# Nanobody variants against an Xre/MbcA/ParS-like antitoxin

Target sequence: MMTSDEKQAILCAIPKLFTRWELTEQQSFELLGVSREKWNRIQAGHCEEPLTEDQSMRAGTLIGIHVALGTIFTKPRCYNWLRLPNRAAFFAGQPAITVMIAGGLPTIIRVRQYLEAELAM

Starting nanobody (VHH) sequence: EVQLVESGGGLVQPGGSLTLSCAASGSTFSDYKMAWYRQAPGKKRELVAGINSKDYTNYMDSVKGRFTISRDNAKNSVYLQMNSLRAEDTAVYYCAARDENYLSSTEWYWGQGTLVTVSS

Predicted starting complex, target first:
């Protein structure tokens, strides 16, 4: 369970991360599981926005994905990997971002696990 | 294409040490994940240790603390320092390489293997 301070720190980092990932506005609020209006407030710097547990876990897991990608890839691949089509069975030719938006938190967790498994190979 | 040549295998007593070397040629070595796998008689090939292009290392549990993987990108080489060897470490050891530019069904390139025998 994350503390209130940890949740705020994570949420403060999310807009910068999504900018580095070159996400559209729509991809951004869909991936985080918030409304467009709440996303606009977060993007404007309101890191204290209340999140559901699902949304908080999405944010934390996405930070974990970022860390894993930075361990696996150099720039620019560490930032663009999730937008590239991926032929692995899990992605079936789609980008990870597409699969994560469609699948929500369970799929975001599975993408993190996929990347962490690469580090164990 | 990457070609891999292992060396350094041999007969060693329990508790002894051995250094395996793998020389890589062909494609850009520094972009590849390198690994040592081993296959004991009657067993499946298993990961021993890996080192990625960013020097992140991983080890199987039974060798952790005893074996050390390292790489030298200037010499296109990867090494496995094996200490405190045990009879169960007896196997053919294979150098393996995989291109990390894409995390999908990218195949491993394999060397021919070098035999390590740990016996009294």
């Amino acid at each position: 369970m994350m503390t209130s301070d940890e949740k705020q720190a994570i949420l403060c980092a999310i807009p910068k991360l999504f900018t580095r990932w070159e996400l559209t506005e729509q991809q951004s609020f869909e991936l985080l599981g918030v409304s467009r209006e709440k996303w606009n407030r977060i993007q404007a710097g309101h890191c204290e926005e209340p999140l559901t547990e699902d949304q908080s876990m999405r944010a934390g897991t996405l930070i974990g994905i970022h860390v894993a990608l930075g361990t696996i890839f150099t720039k620019p691949r560490c930032y663009n990997w999730l937008r590239l089509p991926n032929r692995a069975a899990f992605f079936a030719g789609q980008p990870a971002i597409t699969v994560m938006i469609a699948g929500g938190l369970p799929t975001i967790i599975r993408v993190r696990q996929y990347l962490e498994a690469e580090l164990a190979m | 294409e990457v070609q891999l040549v292992e060396s350094g295998g041999g007969l060693v007593q329990p508790g002894g040490s051995l250094t395996l070397s793998c020389a890589a040629s062909g494609s850009t070595f520094s972009d590849y994940k390198m690994a040592w796998y081993r296959q004991a008689p009657g067993k499946k090939r298993e990961l021993v240790a890996g080192i990625n292009s960013k020097d992140y290392t991983n080890y199987m549990d039974s060798v952790k603390g005893r074996f050390t993987i390292s790489r030298d990108n200037a010499k296109n080489s990867v090494y496995l320092q094996m200490n405190s060897l045990r009879a169960e470490d007896t196997a053919v050891y294979y150098c393996a390489a995989r291109d990390e530019n894409y995390l999908s069904s990218t195949e491993w390139y394999w060397g021919q293997g070098t035999l390590v025998t740990v016996s009294s």

The target is an antitoxin Xre/MbcA/ParS-like toxin-binding domain-containing protein. The site spans its helix and loop residues from G70 to W81, a loop carrying R87 and A88, and a helical stretch from Y114 to A120 that leads to the last residue, M121. The nanobody meets it mainly through CDR2 and CDR3, with help from CDR1 and the framework.

All structures and binding effects described here are computed, and none is measured in a laboratory. Residues are numbered sequentially along each chain, without an antibody numbering scheme. Each candidate is made from and compared with the parent sequence, meaning the best design up to that point.

## K54H

What happens when histidine replaces K54 in CDR2?

K54H is far less likely to bind, by the model, and the parent sequence stands. The lysine hydrogen-bonds to the backbone of target G70 and lies against target F73 and T74, whereas the histidine variant cannot be placed reliably. A short, stiff side chain probably lacks the reach to do both jobs.

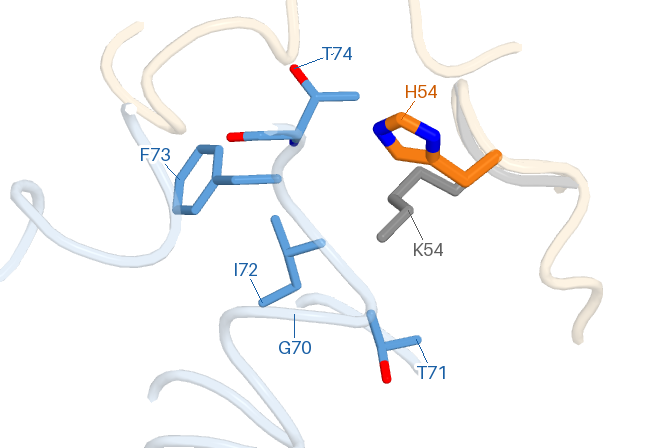
K54H is laid onto the parent's pose beside target G70 to T74, with the old side chain gray, the new one orange and target residues blue. Here and below, any dashes link polar atoms that lie close in one sampled model; the description keeps to bonds found in a majority of the models.

## S53I

How does isoleucine fare in place of the neighbouring serine?

The modelled interface improves with S53I, which joins the parent sequence. Both side chains only graze target I72. Isoleucine may be a better match for that nonpolar neighbour, but the contacts do not explain the gain.

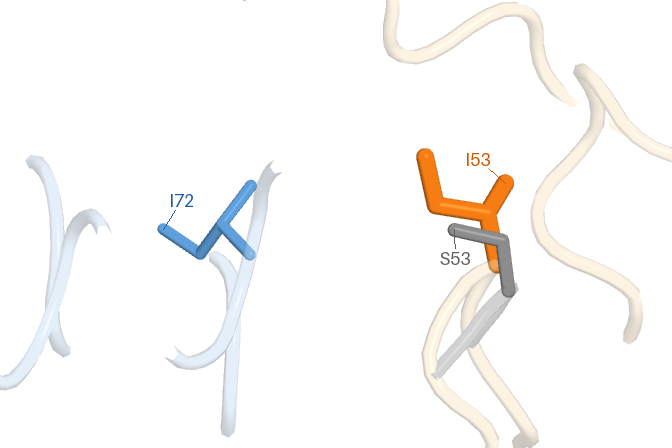
S53I is shown with target I72.

## Y56N

Can asparagine stand in for Y56 in CDR2?

With Y56N the modelled interface deteriorates sharply, so tyrosine stays. Its ring rests on target T71 and L119, bridging two parts of the site, and the variant has no dependable docked position. A small polar amide probably cannot cover the same surface.

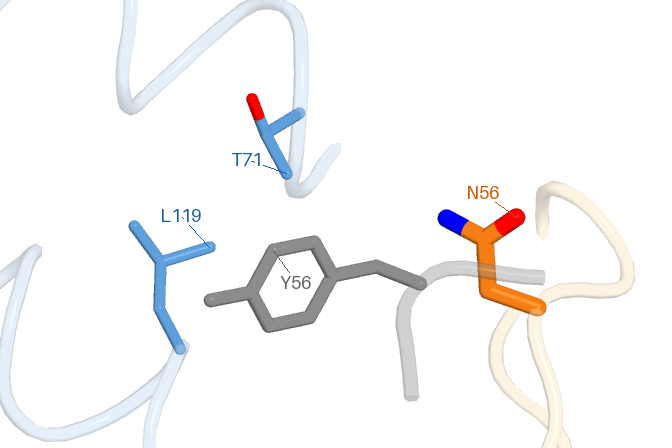
Y56N is shown with target T71 and L119.

## Y56E

What about glutamate at the same position?

The model makes Y56E much less likely to bind, and it is set aside. The tyrosine's contacts with target T71 and L119 again give way to an uncertain placement. Glutamate has no flat face to offer, and its charge would probably be costly to bury against a leucine.

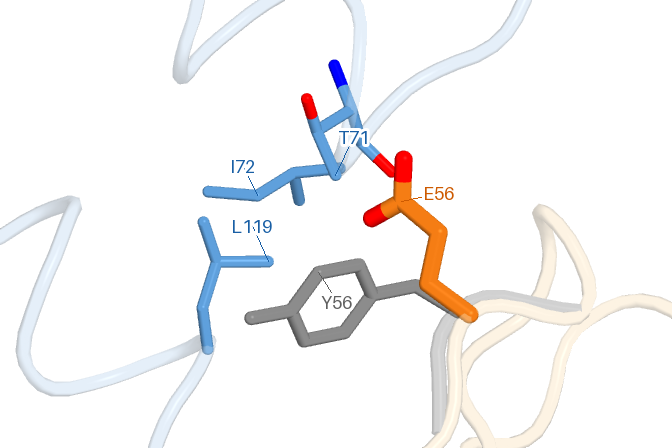
Y56E is laid onto the parent's pose near target T71, I72 and L119.

## E100S/S104Q

What follows when CDR3 takes serine at 100 and glutamine at 104 together?

E100S/S104Q is more likely to bind, by the model, and both changes are carried forward. Binder E100 presses against target E118, putting negative charges side by side, while S100 merely brushes target F73. Binder S104 skims target N86, R87 and A88. Q104 instead lies against target Y114 and M121, hydrogen-bonds to the Y114 backbone, and uses its own backbone to bond to target E118.

Elsewhere, binder K54 loses contact with target I72, N101 loses its backbone hydrogen bond to target R77, and Y102 no longer rests on that arginine. Relief of charge repulsion and the new hold on the helix could each outweigh these losses, but neither change can be credited alone.

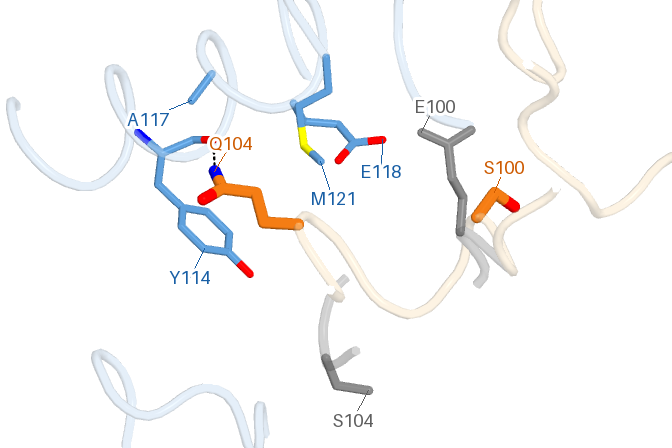
E100S/S104Q is shown with target Y114, A117, E118 and M121, the old binder laid onto the new pose.

## S105Y

Does a tyrosine at CDR3 position 105 make a difference?

S105Y leaves the modelled interface about as good as before and is not adopted. Neither residue keeps a lasting contact with the target. Binder N101 and Y102 gain contacts around target R77 and W81, while binder Q104 loses its hold on target Y114 and M121. These shifts may cancel out.

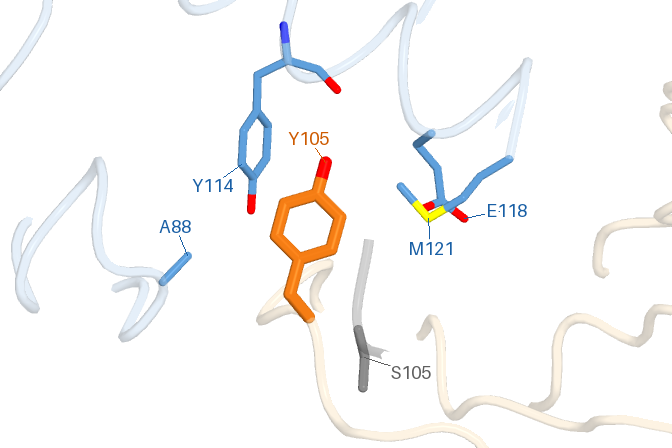
S105Y is shown with target A88, Y114, E118 and M121.

## N101K

How does lysine compare with N101 in CDR3?

By the model, N101K is about as likely to bind as the parent sequence, which is retained. The asparagine hydrogen-bonds to target R77. Lysine bonds to it through the backbone and lies alongside it, but brings positive charges close together.

Binder I53, K54 and R98 pick up packing contacts, while the losses include binder K33's salt bridge to target E118 and Q104's bond to the backbone of target Y114. The result looks like an even trade.

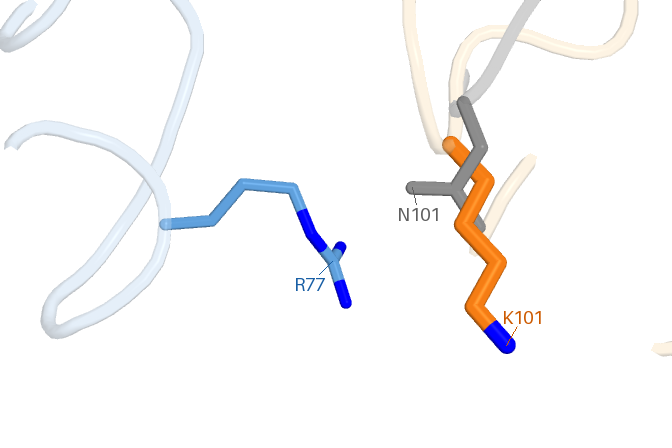
N101K is shown with target R77.

## Q104F

What does phenylalanine do at binder position 104?

The modelled interface deteriorates with Q104F, so glutamine remains. The ring makes contact with target Y114, A117, E118 and M121, but the glutamine's hydrogen bonds to the Y114 backbone and to E118 are gone. This suggests that nonpolar bulk does not make up for polar anchoring on this helix.

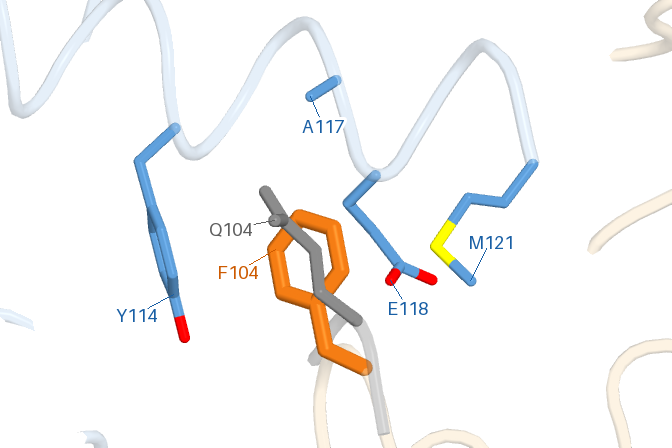
Q104F is shown with target Y114, A117, E118 and M121.

## K33Y

Can tyrosine take over from K33 in CDR1?

K33Y makes the nanobody less likely to bind, by the model, and is dropped. Lysine hydrogen-bonds to the backbones of target E118 and M121 and forms a salt bridge with E118. Tyrosine keeps only the bond to M121, so the cost probably comes from depriving E118 of a positive partner.

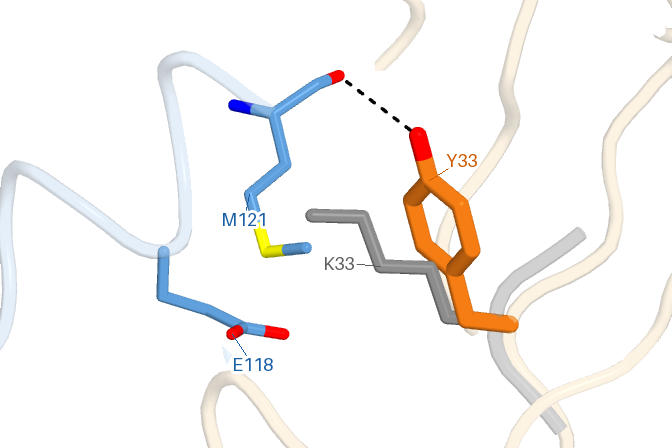
K33Y is shown with target E118 and M121.

## K54Y

How does binder position 54 respond to tyrosine?

K54Y brings a large deterioration in the modelled interface, and lysine is kept. In the parent, it runs past target T71, F73 and T74 and bonds to the G70 backbone. With tyrosine, no trustworthy arrangement emerges. Together with the histidine result, this suggests that a ring cannot mimic a flexible chain tipped with a hydrogen-bond donor.

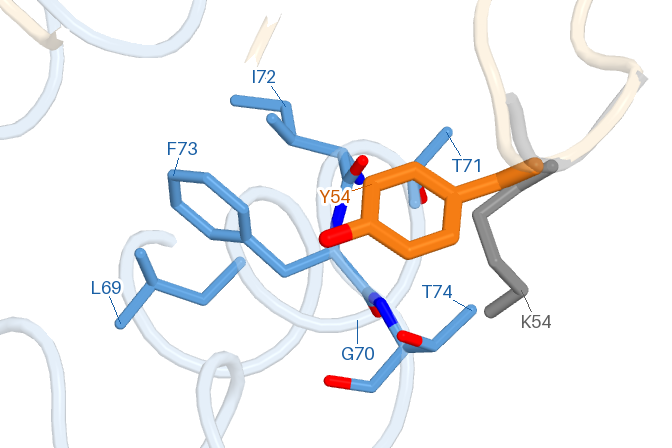
K54Y is laid onto the parent's pose beside target L69 to T74.

## R98L

What if leucine replaces R98 in CDR3?

By the model, R98L is far less likely to bind, and the parent sequence is unchanged. Arginine forms a salt bridge with target E118, and the leucine variant finds no convincing fit. Leucine is shorter and uncharged, so the result points again to the value of pairing E118 with positive charge.

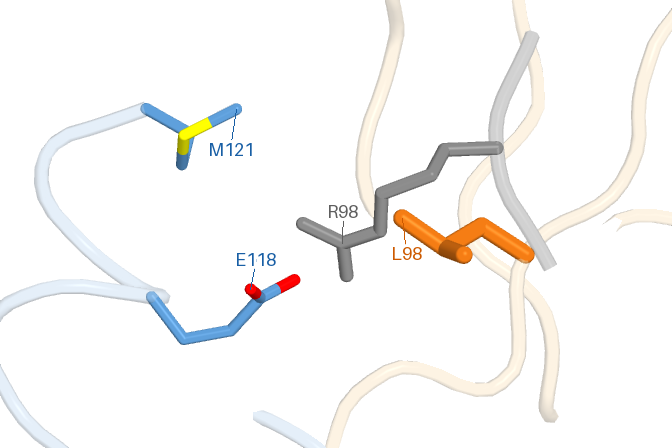
R98L is shown with target E118 and M121.

## S100K

What is the effect of lysine at binder position 100?

The modelled interface deteriorates greatly under S100K, and serine stays. Serine lightly touches target F73, and lysine makes only glancing contact with F73 and R77. Binder Y102 and L103 find new partners, but Q104 loses its contacts with target Y114, and K54 comes away from target T71. A long, charged side chain may push CDR3 into a less favorable arrangement.

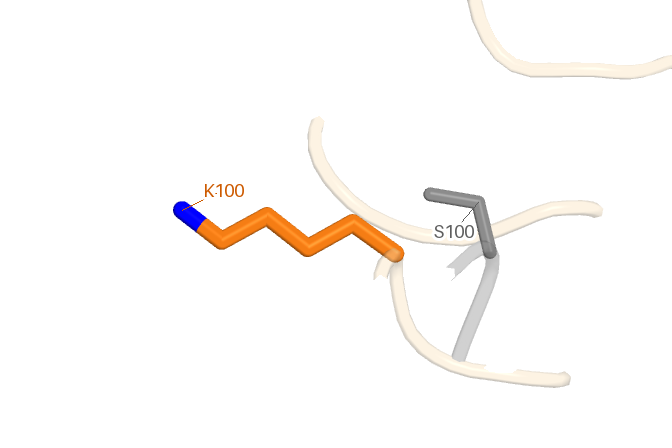
S100K is shown with no target residue close enough to be drawn.

## N52W

How does tryptophan fare in place of N52 in CDR2?

N52W is much less likely to bind, by the model, and goes no further. Asparagine hydrogen-bonds to the backbone of target T71, while the variant's position on the target is unresolved. So close to the target's main chain, there is probably too little room for an indole ring.

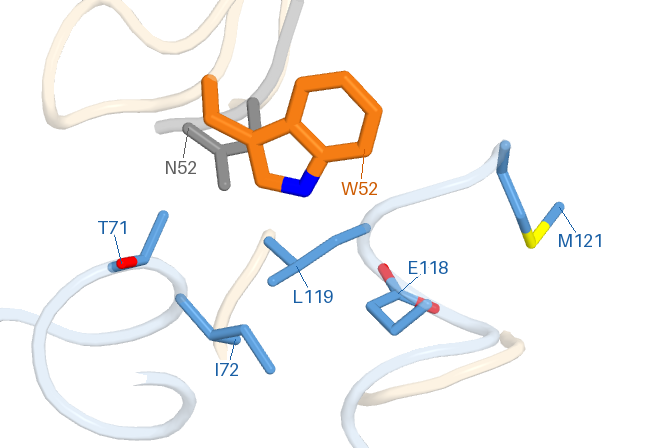
N52W is shown with target T71, I72, E118, L119 and M121.

## T106G

What happens when T106 in CDR3 becomes glycine?

T106G improves the modelled interface and enters the parent sequence. Threonine has no persistent target contact, and glycine only just reaches target R87. Nearby, binder Y102 now leans on R87, the backbone of binder S105 hydrogen-bonds to it, and Q104 adds a hydrogen bond to target Y114. Glycine's backbone freedom may let the loop settle against the target.

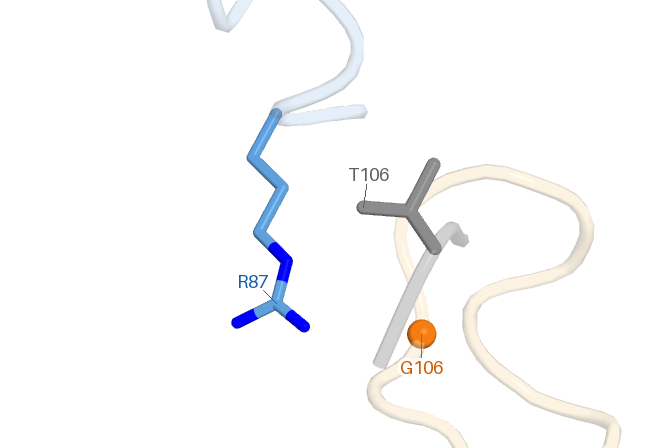
T106G is shown with target R87, the old binder laid onto the new pose.

## Y56H

Can histidine fill the place of binder Y56?

The modelled interface holds roughly steady with Y56H, and the parent sequence keeps its tyrosine. Both residues sit against target T71 and L119. Set beside the asparagine and glutamate results, this suggests that a flat aromatic ring matters more here than the tyrosine hydroxyl.

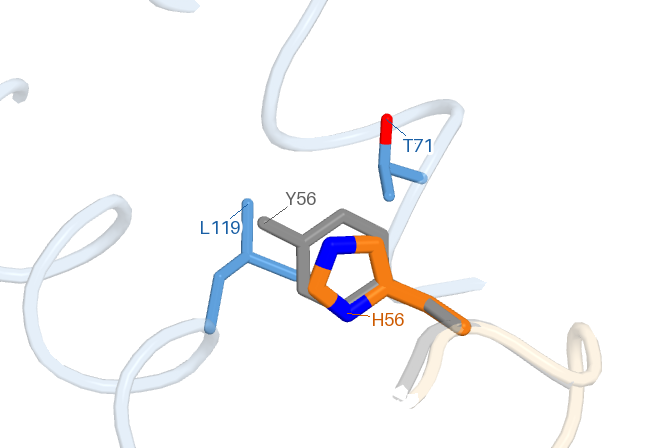
Y56H is shown with target T71 and L119.

## S100F

How does phenylalanine compare with serine at binder position 100?

S100F is less likely to bind, by the model, and is not kept. The ring settles onto target F73, which serine hardly reaches, and binder K54 shifts its packing from target T71 to I72. However, binder N101 no longer lies against target R77, nor L103 against target W81. Bulk here seems to buy a local contact at its neighbours' expense.

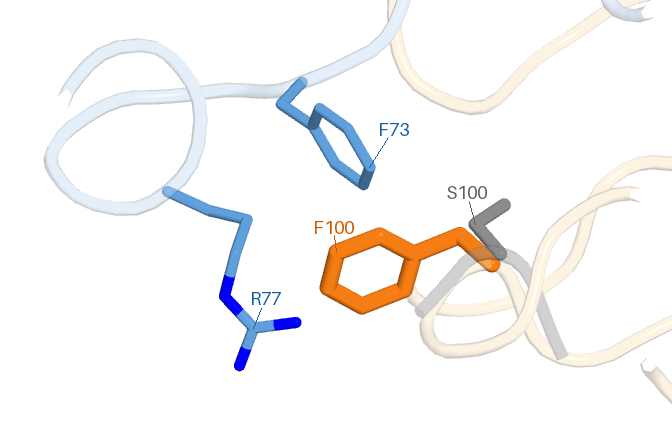
S100F is shown with target F73 and R77.

## S53I/E100S/S104Q/T106G

Which design comes out best overall?

The nanobody carrying S53I/E100S/S104Q/T106G ranks highest. By the model it is far more likely to bind than the starting design, and its interface is predicted with confidence.

Final sequence: EVQLVESGGGLVQPGGSLTLSCAASGSTFSDYKMAWYRQAPGKKRELVAGINIKDYTNYMDSVKGRFTISRDNAKNSVYLQMNSLRAEDTAVYYCAARDSNYLQSGEWYWGQGTLVTVSS

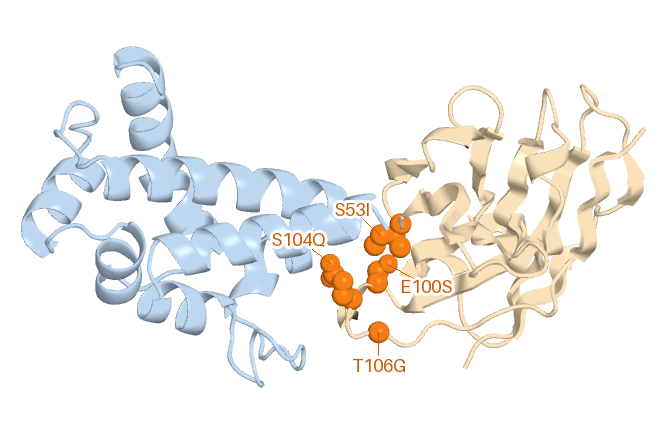
The whole final complex is shown with the target pale blue, the binder pale orange and the side chains that differ from the start as orange spheres.

## What does this target want from a binder?

The predictions favor positive charge around target E118, supplied by binder K33 and R98. In CDR2 they favor a compact N52 and a long, flexible K54, both bonding to the target backbone, plus an aromatic ring at 56, either tyrosine or histidine, over target T71 and L119. Isoleucine is preferred to serine at 53.

In CDR3 they favor a small serine at 100, a hydrogen-bonding glutamine at 104 beside target Y114, and glycine at 106, which appears to help the loop reach target R87. Lysine at 101 and tyrosine at 105 are tolerated without benefit. Binder L47, N58, Y102 and L103 also form part of the modelled interface, though no candidate varies them.

The changes to avoid, by these predictions, are rings at 52 or 54, asparagine or glutamate at 56, long or bulky side chains at 100, phenylalanine at 104, and loss of the positive charge at 33 or 98.